The target is a CopG family transcriptional regulator from a Parcubacteria group bacterium, possibly just one domain of it. Its site is a largely nonpolar face of beta strands and adjoining loops.

Target sequence: MDKVHLATITILIKDRQSHAKDVNQLLTDNGHLIMARLGVNVQKSCVEHCTGLITIAVEATATEISRLTKELDDLYGIVAKSSVVTD

Starting minibinder: SMTTKELLEEAIKYLEKFKDMKPSEVDKEDFYELVNYIWSFLKDYGFDSEDAFKLAGLVVLLEYFYQKNDPEKFKIVIEALLKAVKKLKQ

This is the structural model for those sequences.
């Protein structure tokens, strides 16, 4: 059984109106790994092309963290990066 | 308004204060002041580097374990945040 880590995946959505649906679907499909999710507005005032930020906390193996991060990062208009908190 | 360096300096002061405290001992107003300093820094600093993504993730985790009143995880995340913020200040 592979070691489970506490980690974060932070997801930048460069045009949240256009791209949030794909992110939300992928997070729903991987809900068993996700312990917490927070959406944050990184721009004070935004009319169009609004940048969104979602941070998720996961408890998962290194392989699962890397796979989910890559699947998110591969989405059009999405940057996703992970950070392992516990070894 | 505060510079990015000043925001990080204030965040470090709060993190140093909290590192020896349980979540239940951390005043709610003080806690969210720390959270606000970090988000203000991130809004100015931007998300062009992995360090910014890491900092955002850690502050979300800190708030989660603060609200859950989990002293073990709270301490782990405080220490990780302190390291990350100090790296960014340098």
């Amino acid at each position: 059984m592979d070691k489970v880590h506490l980690a974060t995946i932070t997801i930048l959505i460069k045009d949240r109106q256009s791209h949030a649906k794909d992110v939300n679907q992928l997070l729903t499909d991987n809900g068993h790994l996700i312990m917490a999710r927070l959406g944050v507005n990184v721009q004070k005032s935004c009319v169009e092309h609004c940048t969104g930020l979602i941070t998720i906390a996961v408890e998962a193996t290194a392989t699962e963290i890397s796979r989910l991060t890559k699947e998110l990062d591969d989405l059009y208009g999405i940057v996703a990066k992970s950070s392992v908190v516990t070894d | 308004s505060m510079t990015t360096k000043e925001l990080l300096e204030e965040a470090i002061k709060y993190l140093e204060k909290f590192k020896d405290m349980k979540p239940s001992e951390v005043d709610k107003e003080d806690f969210y002041e720390l959270v606000n300093y970090i988000w203000s820094f991130l809004k100015d600093y931007g998300f062009d580097s992995e360090d910014a993504f890491k900092l955002a993730g850690l502050v979300v985790l800190l708030e989660y374990f603060y609200q859950k009143n989990d002293p073990e995880k709270f301490k782990i995340v405080i220490e990780a945040l302190l390291k990350a913020v100090k790296k960014l200040k340098q």

All structures and binding effects here are model predictions, not experimental findings. The binder starts with its third helix lying across the target's strands, flanked by contacts from helix 2, a loop and helix 4. Substitutions are always in the binder, and each round modifies the running best, initially the starting design.

In round 1, Ala56Leu/Tyr64His is predicted to be a large step backward in binding. Both positions are in helix 3, where Ala56 grazes target Thr10, Leu53 and Thr55, and Tyr64 rests on target Met35 and Ala36. The variant has no reliable placement. Leucine may crowd a tight space, and histidine offers less nonpolar surface.

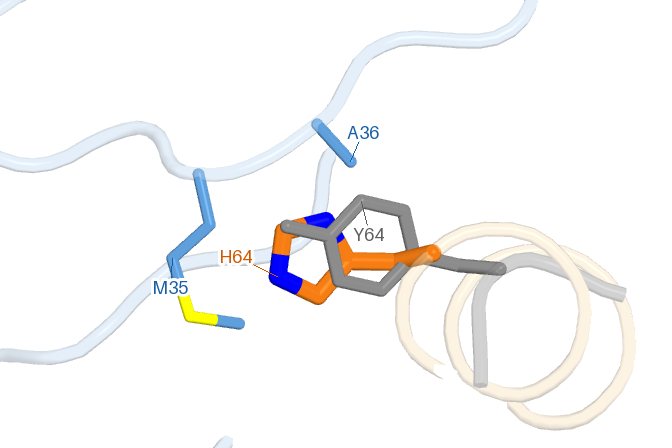
Tyr64His beside target Met35 and Ala36, with the old side chain gray, the new one orange and target residues blue. Each close-up shows one of several predicted models, with close polar atoms joined by dashes; only those that persist from model to model count as bonds in the text.

Round 2, Phe47Tyr/Phe53Pro, is a large predicted loss for binding, with no dependable bound structure. The binder's loop residue Phe47 normally covers target Leu53. Phe53, in helix 3, lies against target Thr10, Leu12, Val79 and Lys81, with a backbone hydrogen bond to Thr10. Proline removes that ring and probably distorts the helix.

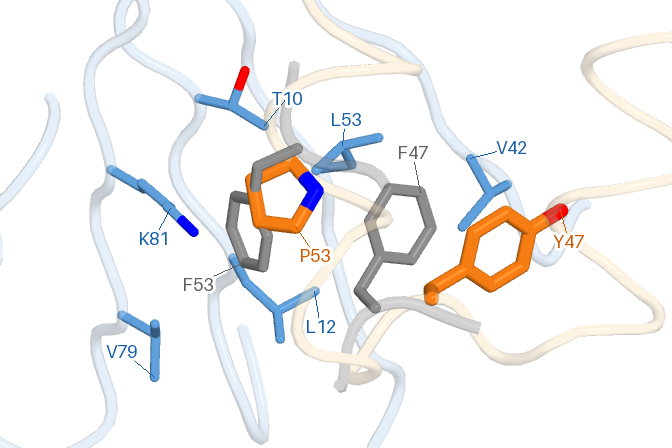
Phe53Pro and Phe47Tyr with target Thr10, Leu12, Val42, Leu53, Val79 and Lys81.

The Phe53Trp/Lys54Arg variant of round 3 is expected to engage the target about as strongly as the running best. Tryptophan keeps the ring's packing but loses the backbone hydrogen bond. Where Lys54 leans on target Ser83, arginine hydrogen-bonds to it and to the backbone of target Val84 and Val85. Binder Lys73 gains a salt bridge to target Glu59, while binder Leu61 leaves target Val85. These changes may cancel, and the starting design stays.

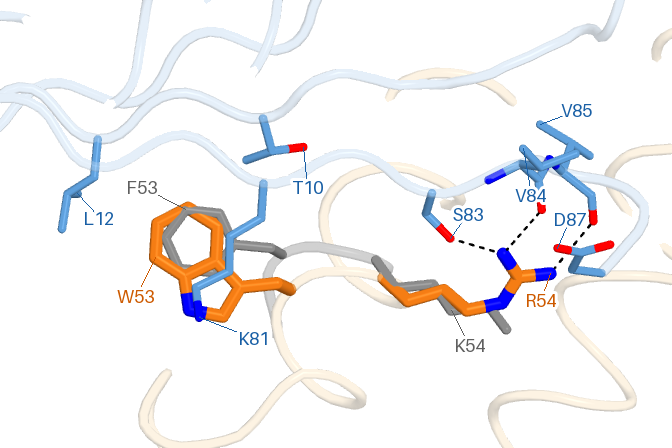
Phe53Trp and Lys54Arg with target Thr10, Leu12, Lys81 and Ser83 to Val85.

In round 4, the binder bearing Phe47Tyr/Glu50Gln is predicted to stick worse than the running best, and its position is uncertain. Glutamine cannot preserve the salt bridge from Glu50, in helix 3, to target Lys81. Tyrosine brings a hydroxyl toward the nonpolar target Leu53. Either could be costly.

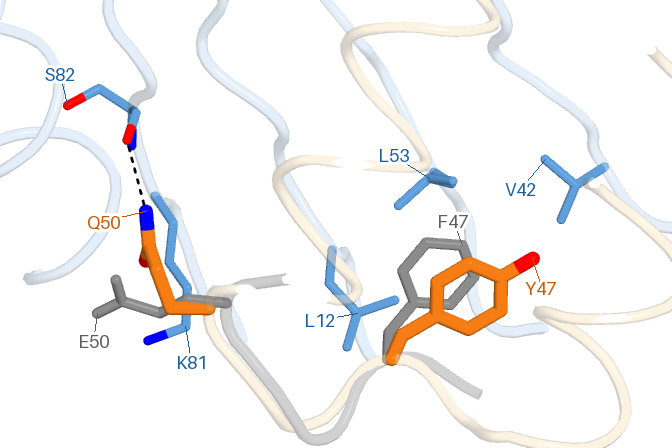
Phe47Tyr and Glu50Gln with target Leu12, Val42, Leu53 and Lys81.

For round 5, Trp39Met/Leu58Ala, the prediction in a word is worse, and by a wide margin. Trp39 in helix 2 covers target Val40 and Leu53, and Leu58 in helix 3 meets target Val85. No trustworthy complex emerges, perhaps because both side chains shrink at once.

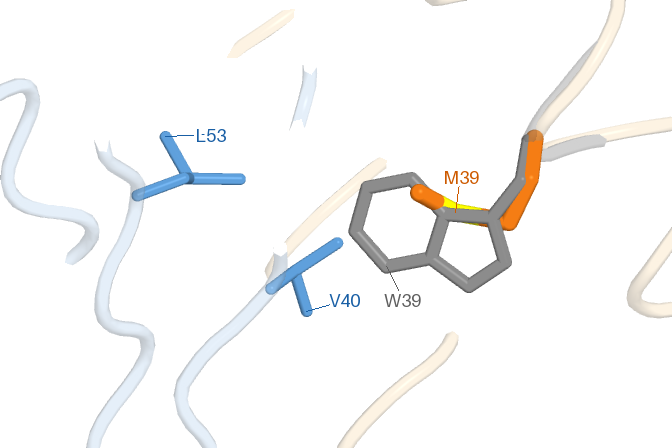
Trp39Met, laid onto the earlier design's pose, with target Val40 and Leu53.

With Phe53Ile/Leu61Tyr in round 6, modelled recognition of the target is much poorer, and the binder finds no convincing position. Leu61, in helix 3, sits among target Leu6, Thr8, Ala57 and Val85, where tyrosine may be too large. Isoleucine at binder position 53 also gives up the broad aromatic face.

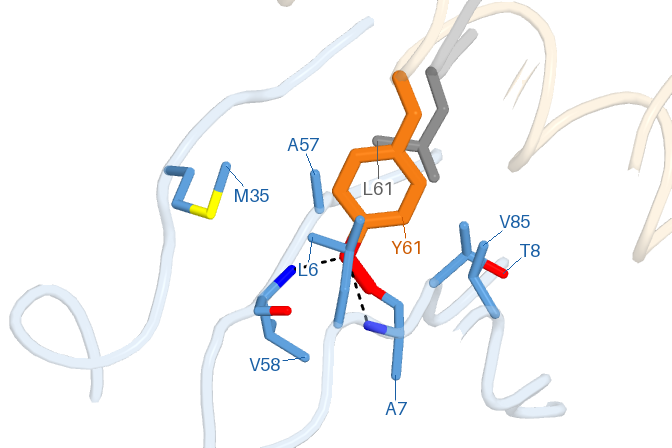
Leu61Tyr with target Leu6, Thr8, Met35, Ala57 and Val85.

In round 7, Lys43Arg/Phe53Tyr is a predicted improvement in binding and becomes the running best. Tyrosine keeps the packing and backbone hydrogen bond of Phe53. In helix 2, Lys43 only brushes target Asn41, whereas arginine also reaches lightly toward target Val40 and Val42. Binder Phe47 adds contact with target Leu12. Slightly broader coverage may explain the gain, but neither substitution can be credited alone.

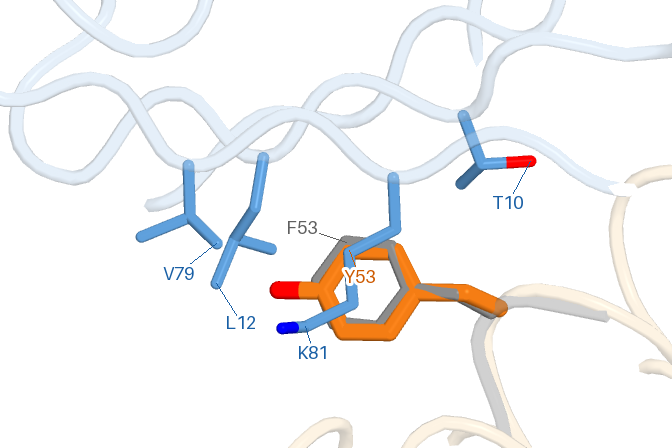
Phe53Tyr with target Thr10, Leu12, Val79 and Lys81.

Round 8, Tyr53Phe/Tyr64His, is a computed loss for binding. Phenylalanine keeps the same target partners, and histidine still lies on target Met35 and Ala36, so the contacts do not explain it. A smaller, more polar ring may suit that nonpolar patch less well.

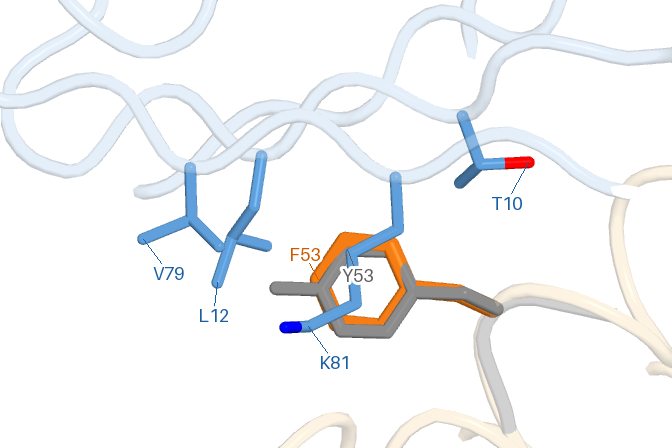
Tyr53Phe with target Thr10, Leu12, Val79 and Lys81.

The Gly57Phe/Glu63Val variant of round 9 is predicted to engage the target far less strongly, with no settled binding geometry. Both positions are in helix 3. Glu63 has no steady target contact, but Gly57 passes close to target Thr8, Thr10 and Thr55. A ring there would plausibly prop the helix off the strands.

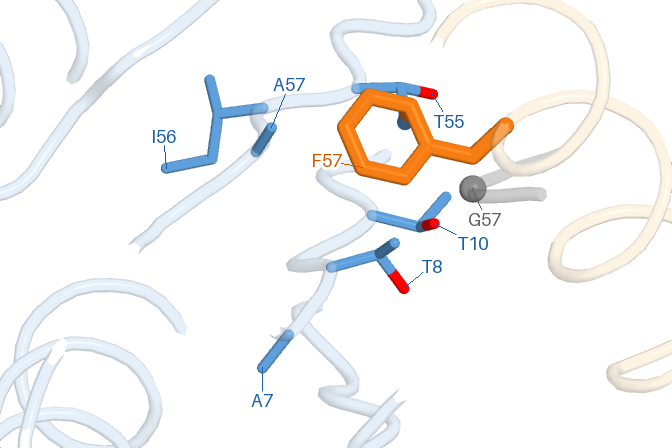
Gly57Phe with target Thr8, Thr10, Thr55 and neighboring residues.

In round 10, the binder bearing Glu50Asp/Tyr53Phe is expected to stick about as well as the running best, which stays. The shorter aspartate keeps the salt bridge to target Lys81 but not the packing, and phenylalanine preserves the ring's contacts. This points toward His64 as the cost in round 8, unless Asp50 is offsetting the lost hydroxyl here.

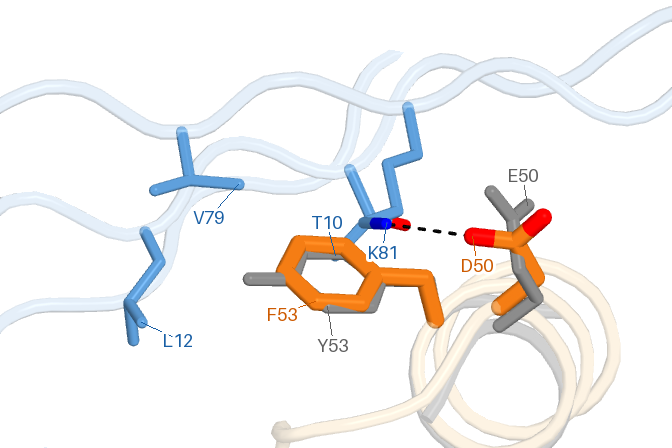
Tyr53Phe and Glu50Asp with target Thr10, Leu12, Val79 and Lys81.

The one-word prediction for Lys54Glu/Ala80Lys in round 11 is better, and both substitutions carry forward. Ala80 in helix 4 has no steady target contact, while lysine lies against target Val85 and hydrogen-bonds to its backbone. That new attachment seems to outweigh binder Glu54 only skimming target Ser83 and binder Leu58 leaving target Val85, although the charge reversal may also contribute.

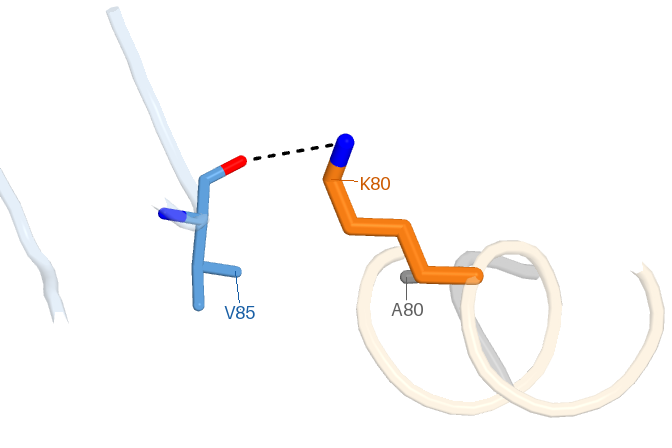
Ala80Lys beside target Val85.

With Glu50Pro/Phe65Pro in round 12, predicted recognition is much poorer. Pro50 loses the salt bridge to target Lys81, and Pro65 loses the phenylalanine's hold on target Leu6 and Met35. Binder Tyr64 slips off target Ala36. Binder Arg43 and Phe47 pick up target Lys44 and Val42, respectively, apparently too little to offset these losses and the likely strain of prolines in helix 3.

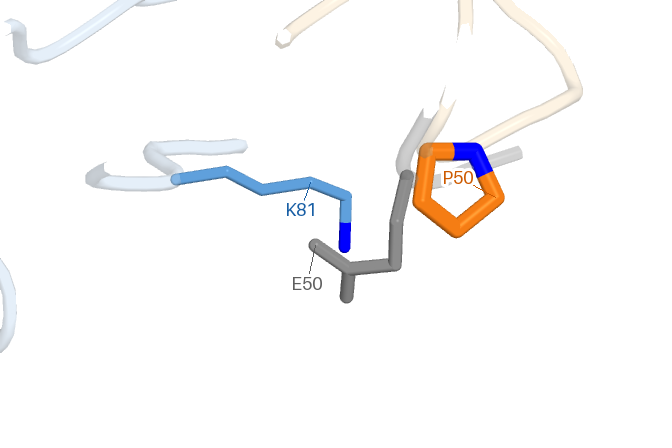
Glu50Pro beside target Lys81.

In round 13, Asp48Val/Glu50Asp is a predicted step forward in binding and becomes the running best. Binder position 48, in the loop, has no steady target contact before or after. Asp50 retains both packing and salt bridge with target Lys81, and binder Glu54 settles onto target Ser83. Valine may influence the loop's shape, but the contacts explain little of the gain.

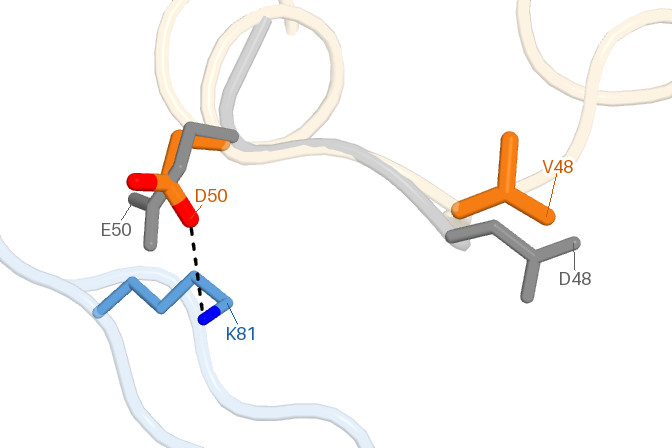
Glu50Asp and Asp48Val with target Lys81.

Round 14, Ile76Leu/Leu81Ser, is a computed gain for binding and is kept. Both positions are in helix 4. Ile76 presses on target Thr86, whereas leucine only grazes target Val85 and Thr86. Binder position 81 has no steady target contact either way, and binder Lys73 leaves target Leu6. These thinner contacts do not account for the result.

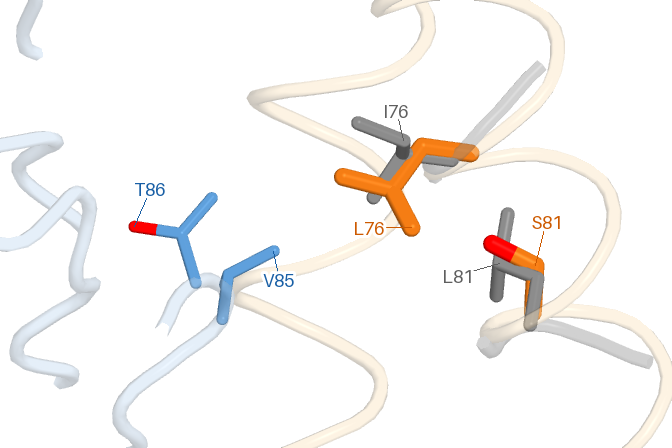
Ile76Leu and Leu81Ser with target Val85 and Thr86.

The Trp39Thr/Leu76Val variant of round 15 is predicted to engage the target far less strongly than the running best. Binder Trp39 by now covers target Leu38, Val40 and Leu53, and the small, polar threonine holds none of them. Val76 keeps only a faint touch on target Val85, and binder Arg43 gains target Lys44. The uncovered nonpolar patch is the likelier cause.

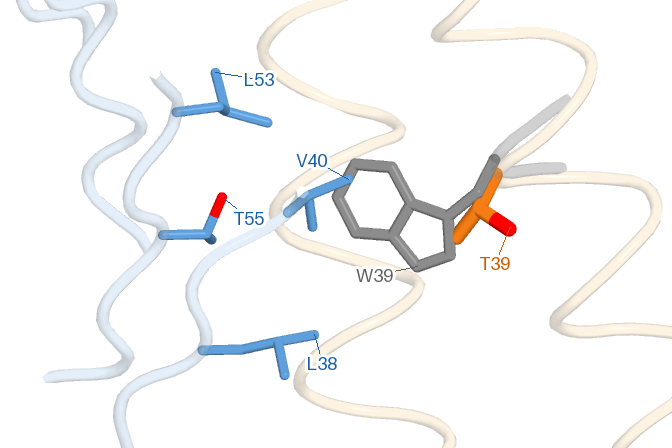
Trp39Thr with target Leu38, Val40, Leu53 and Thr55.

In round 16, the binder bearing Arg43His/Glu54Lys/Leu76Ala/Lys80Arg is expected to stick much worse. Arg43 in the running best hydrogen-bonds to the backbone of target Asn41, while the shorter histidine merely brushes target Val42. Ala76 loses steady contact with the target. Lys54 still meets target Ser83, and Arg80 both packs against and hydrogen-bonds to target Val85. The visible losses are at binder positions 43 and 76, though the added positive charge at 54 could matter too.

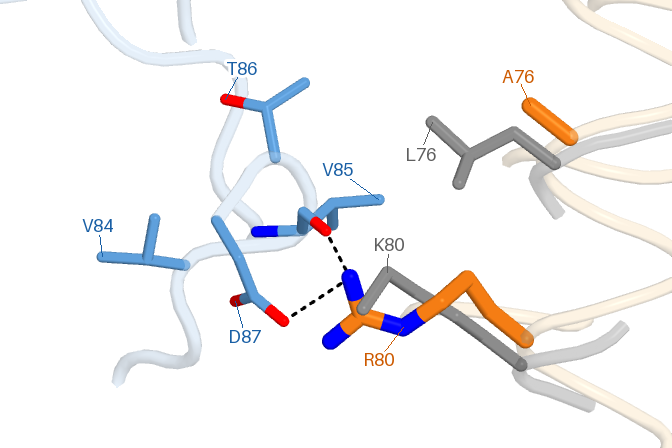
Lys80Arg and Leu76Ala with target Val84, Val85, Thr86 and Asp87.

Summed up in a word, the prediction for Arg43Glu/Phe47Met in round 17 is worse. Glutamate trades the hydrogen bond to target Asn41 for packing and a salt bridge with target Lys44. Methionine still meets target Leu12 and Leu53. The new charge pair may be worth less than the backbone bond, or a flexible chain may fit less snugly than a ring.

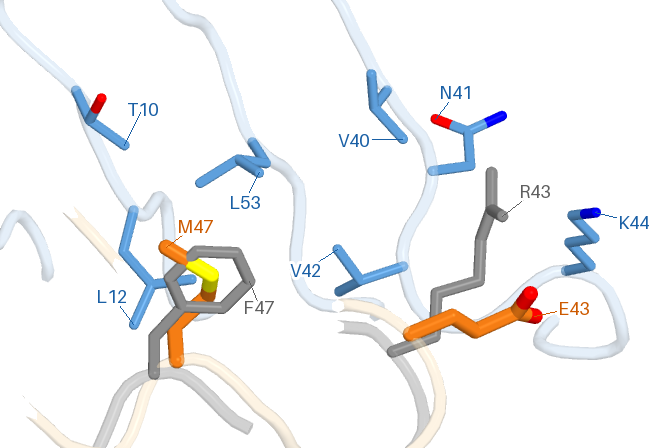
Phe47Met and Arg43Glu with target Leu12, Asn41, Val42, Lys44 and Leu53.

With Trp39Thr/Glu54Asp/Leu61Thr/Lys80Leu in round 18, computed recognition is much poorer, and no reliable complex appears. Threonines replace the nonpolar side chains on the target's Val40 patch and in its Leu6 and Ala57 hollow. Aspartate shortens the reach to target Ser83, and leucine cannot offer a side-chain hydrogen bond to target Val85. The blame cannot be divided.

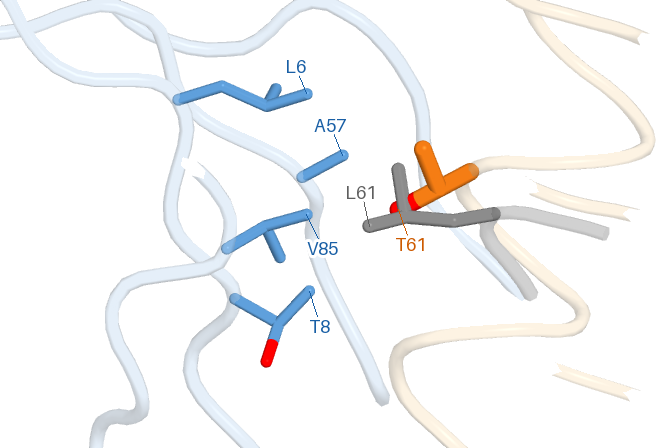
Leu61Thr with target Leu6, Thr8, Ala57 and Val85.

In round 19, Leu8Ile/Trp39Ile/Val59Ile/Glu63Ile is a predicted improvement in binding and carries forward. Binder position 8, in helix 1, remains without steady target contact. Ile39 keeps only target Val40 of the tryptophan's partners, but Ile59 and Ile63 in helix 3 both newly meet target Leu38. Binder Phe47 gains target Val42, binder Val60 gains target Ala36, and the backbone of binder Gly57 hydrogen-bonds to target Thr10. Tryptophan is therefore replaceable in this setting, possibly because the isoleucines share its coverage and let helix 3 sit closer.

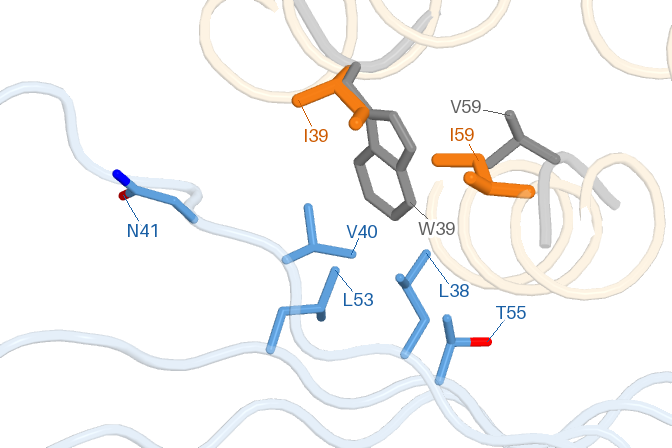
Trp39Ile and Val59Ile with target Leu38, Val40, Asn41, Leu53 and Thr55.

The round 19 design is the overall best, with a confidently modelled interface and far better predicted binding than the start.

Final sequence: SMTTKELIEEAIKYLEKFKDMKPSEVDKEDFYELVNYIISFLRDYGFVSDDAYELAGLIVLLIYFYQKNDPEKFKLVIEKSLKAVKKLKQ

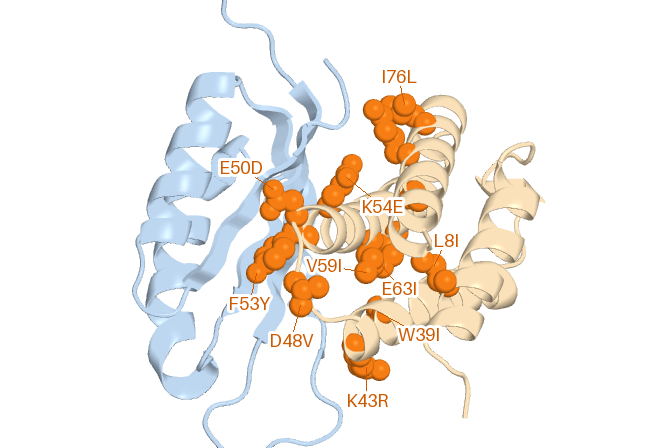
The final complex, with the target pale blue, the binder pale orange and side chains that differ from the start as orange spheres.

The predictions favor an unbroken helix 3 lying close against the target's strands, though no substitution was tried alone. That helix wants an aromatic ring at binder position 53 over target Thr10, Leu12, Val79 and Lys81, small residues at binder positions 56 and 57, and an acid at 50 to pair with target Lys81. Binder Ile59, Val60 and Ile63 cover target Leu38, with Val60 also reaching the neighboring strand. Binder Leu61 fills the hollow by target Leu6 and Ala57, while binder Tyr64 rests on target Met35 and Ala36, and binder Phe65 on target Leu6.

At the edges, the predictions favor binder Phe47 over target Leu12, Val42 and Leu53, and a nonpolar residue at binder position 39 on target Val40, with isoleucine sufficient when target Leu38 is covered from helix 3. Long basic side chains at binder positions 43 and 80 reach the backbone of target Asn41 and Val85, and binder Glu54 meets target Ser83. Changes to avoid in the binder, judging from the combinations tried, are prolines in helix 3, bulk at 56 or 57, tyrosine at 47 or 61, threonine at 39 or 61, histidine at 64, and loss of the charge at 50.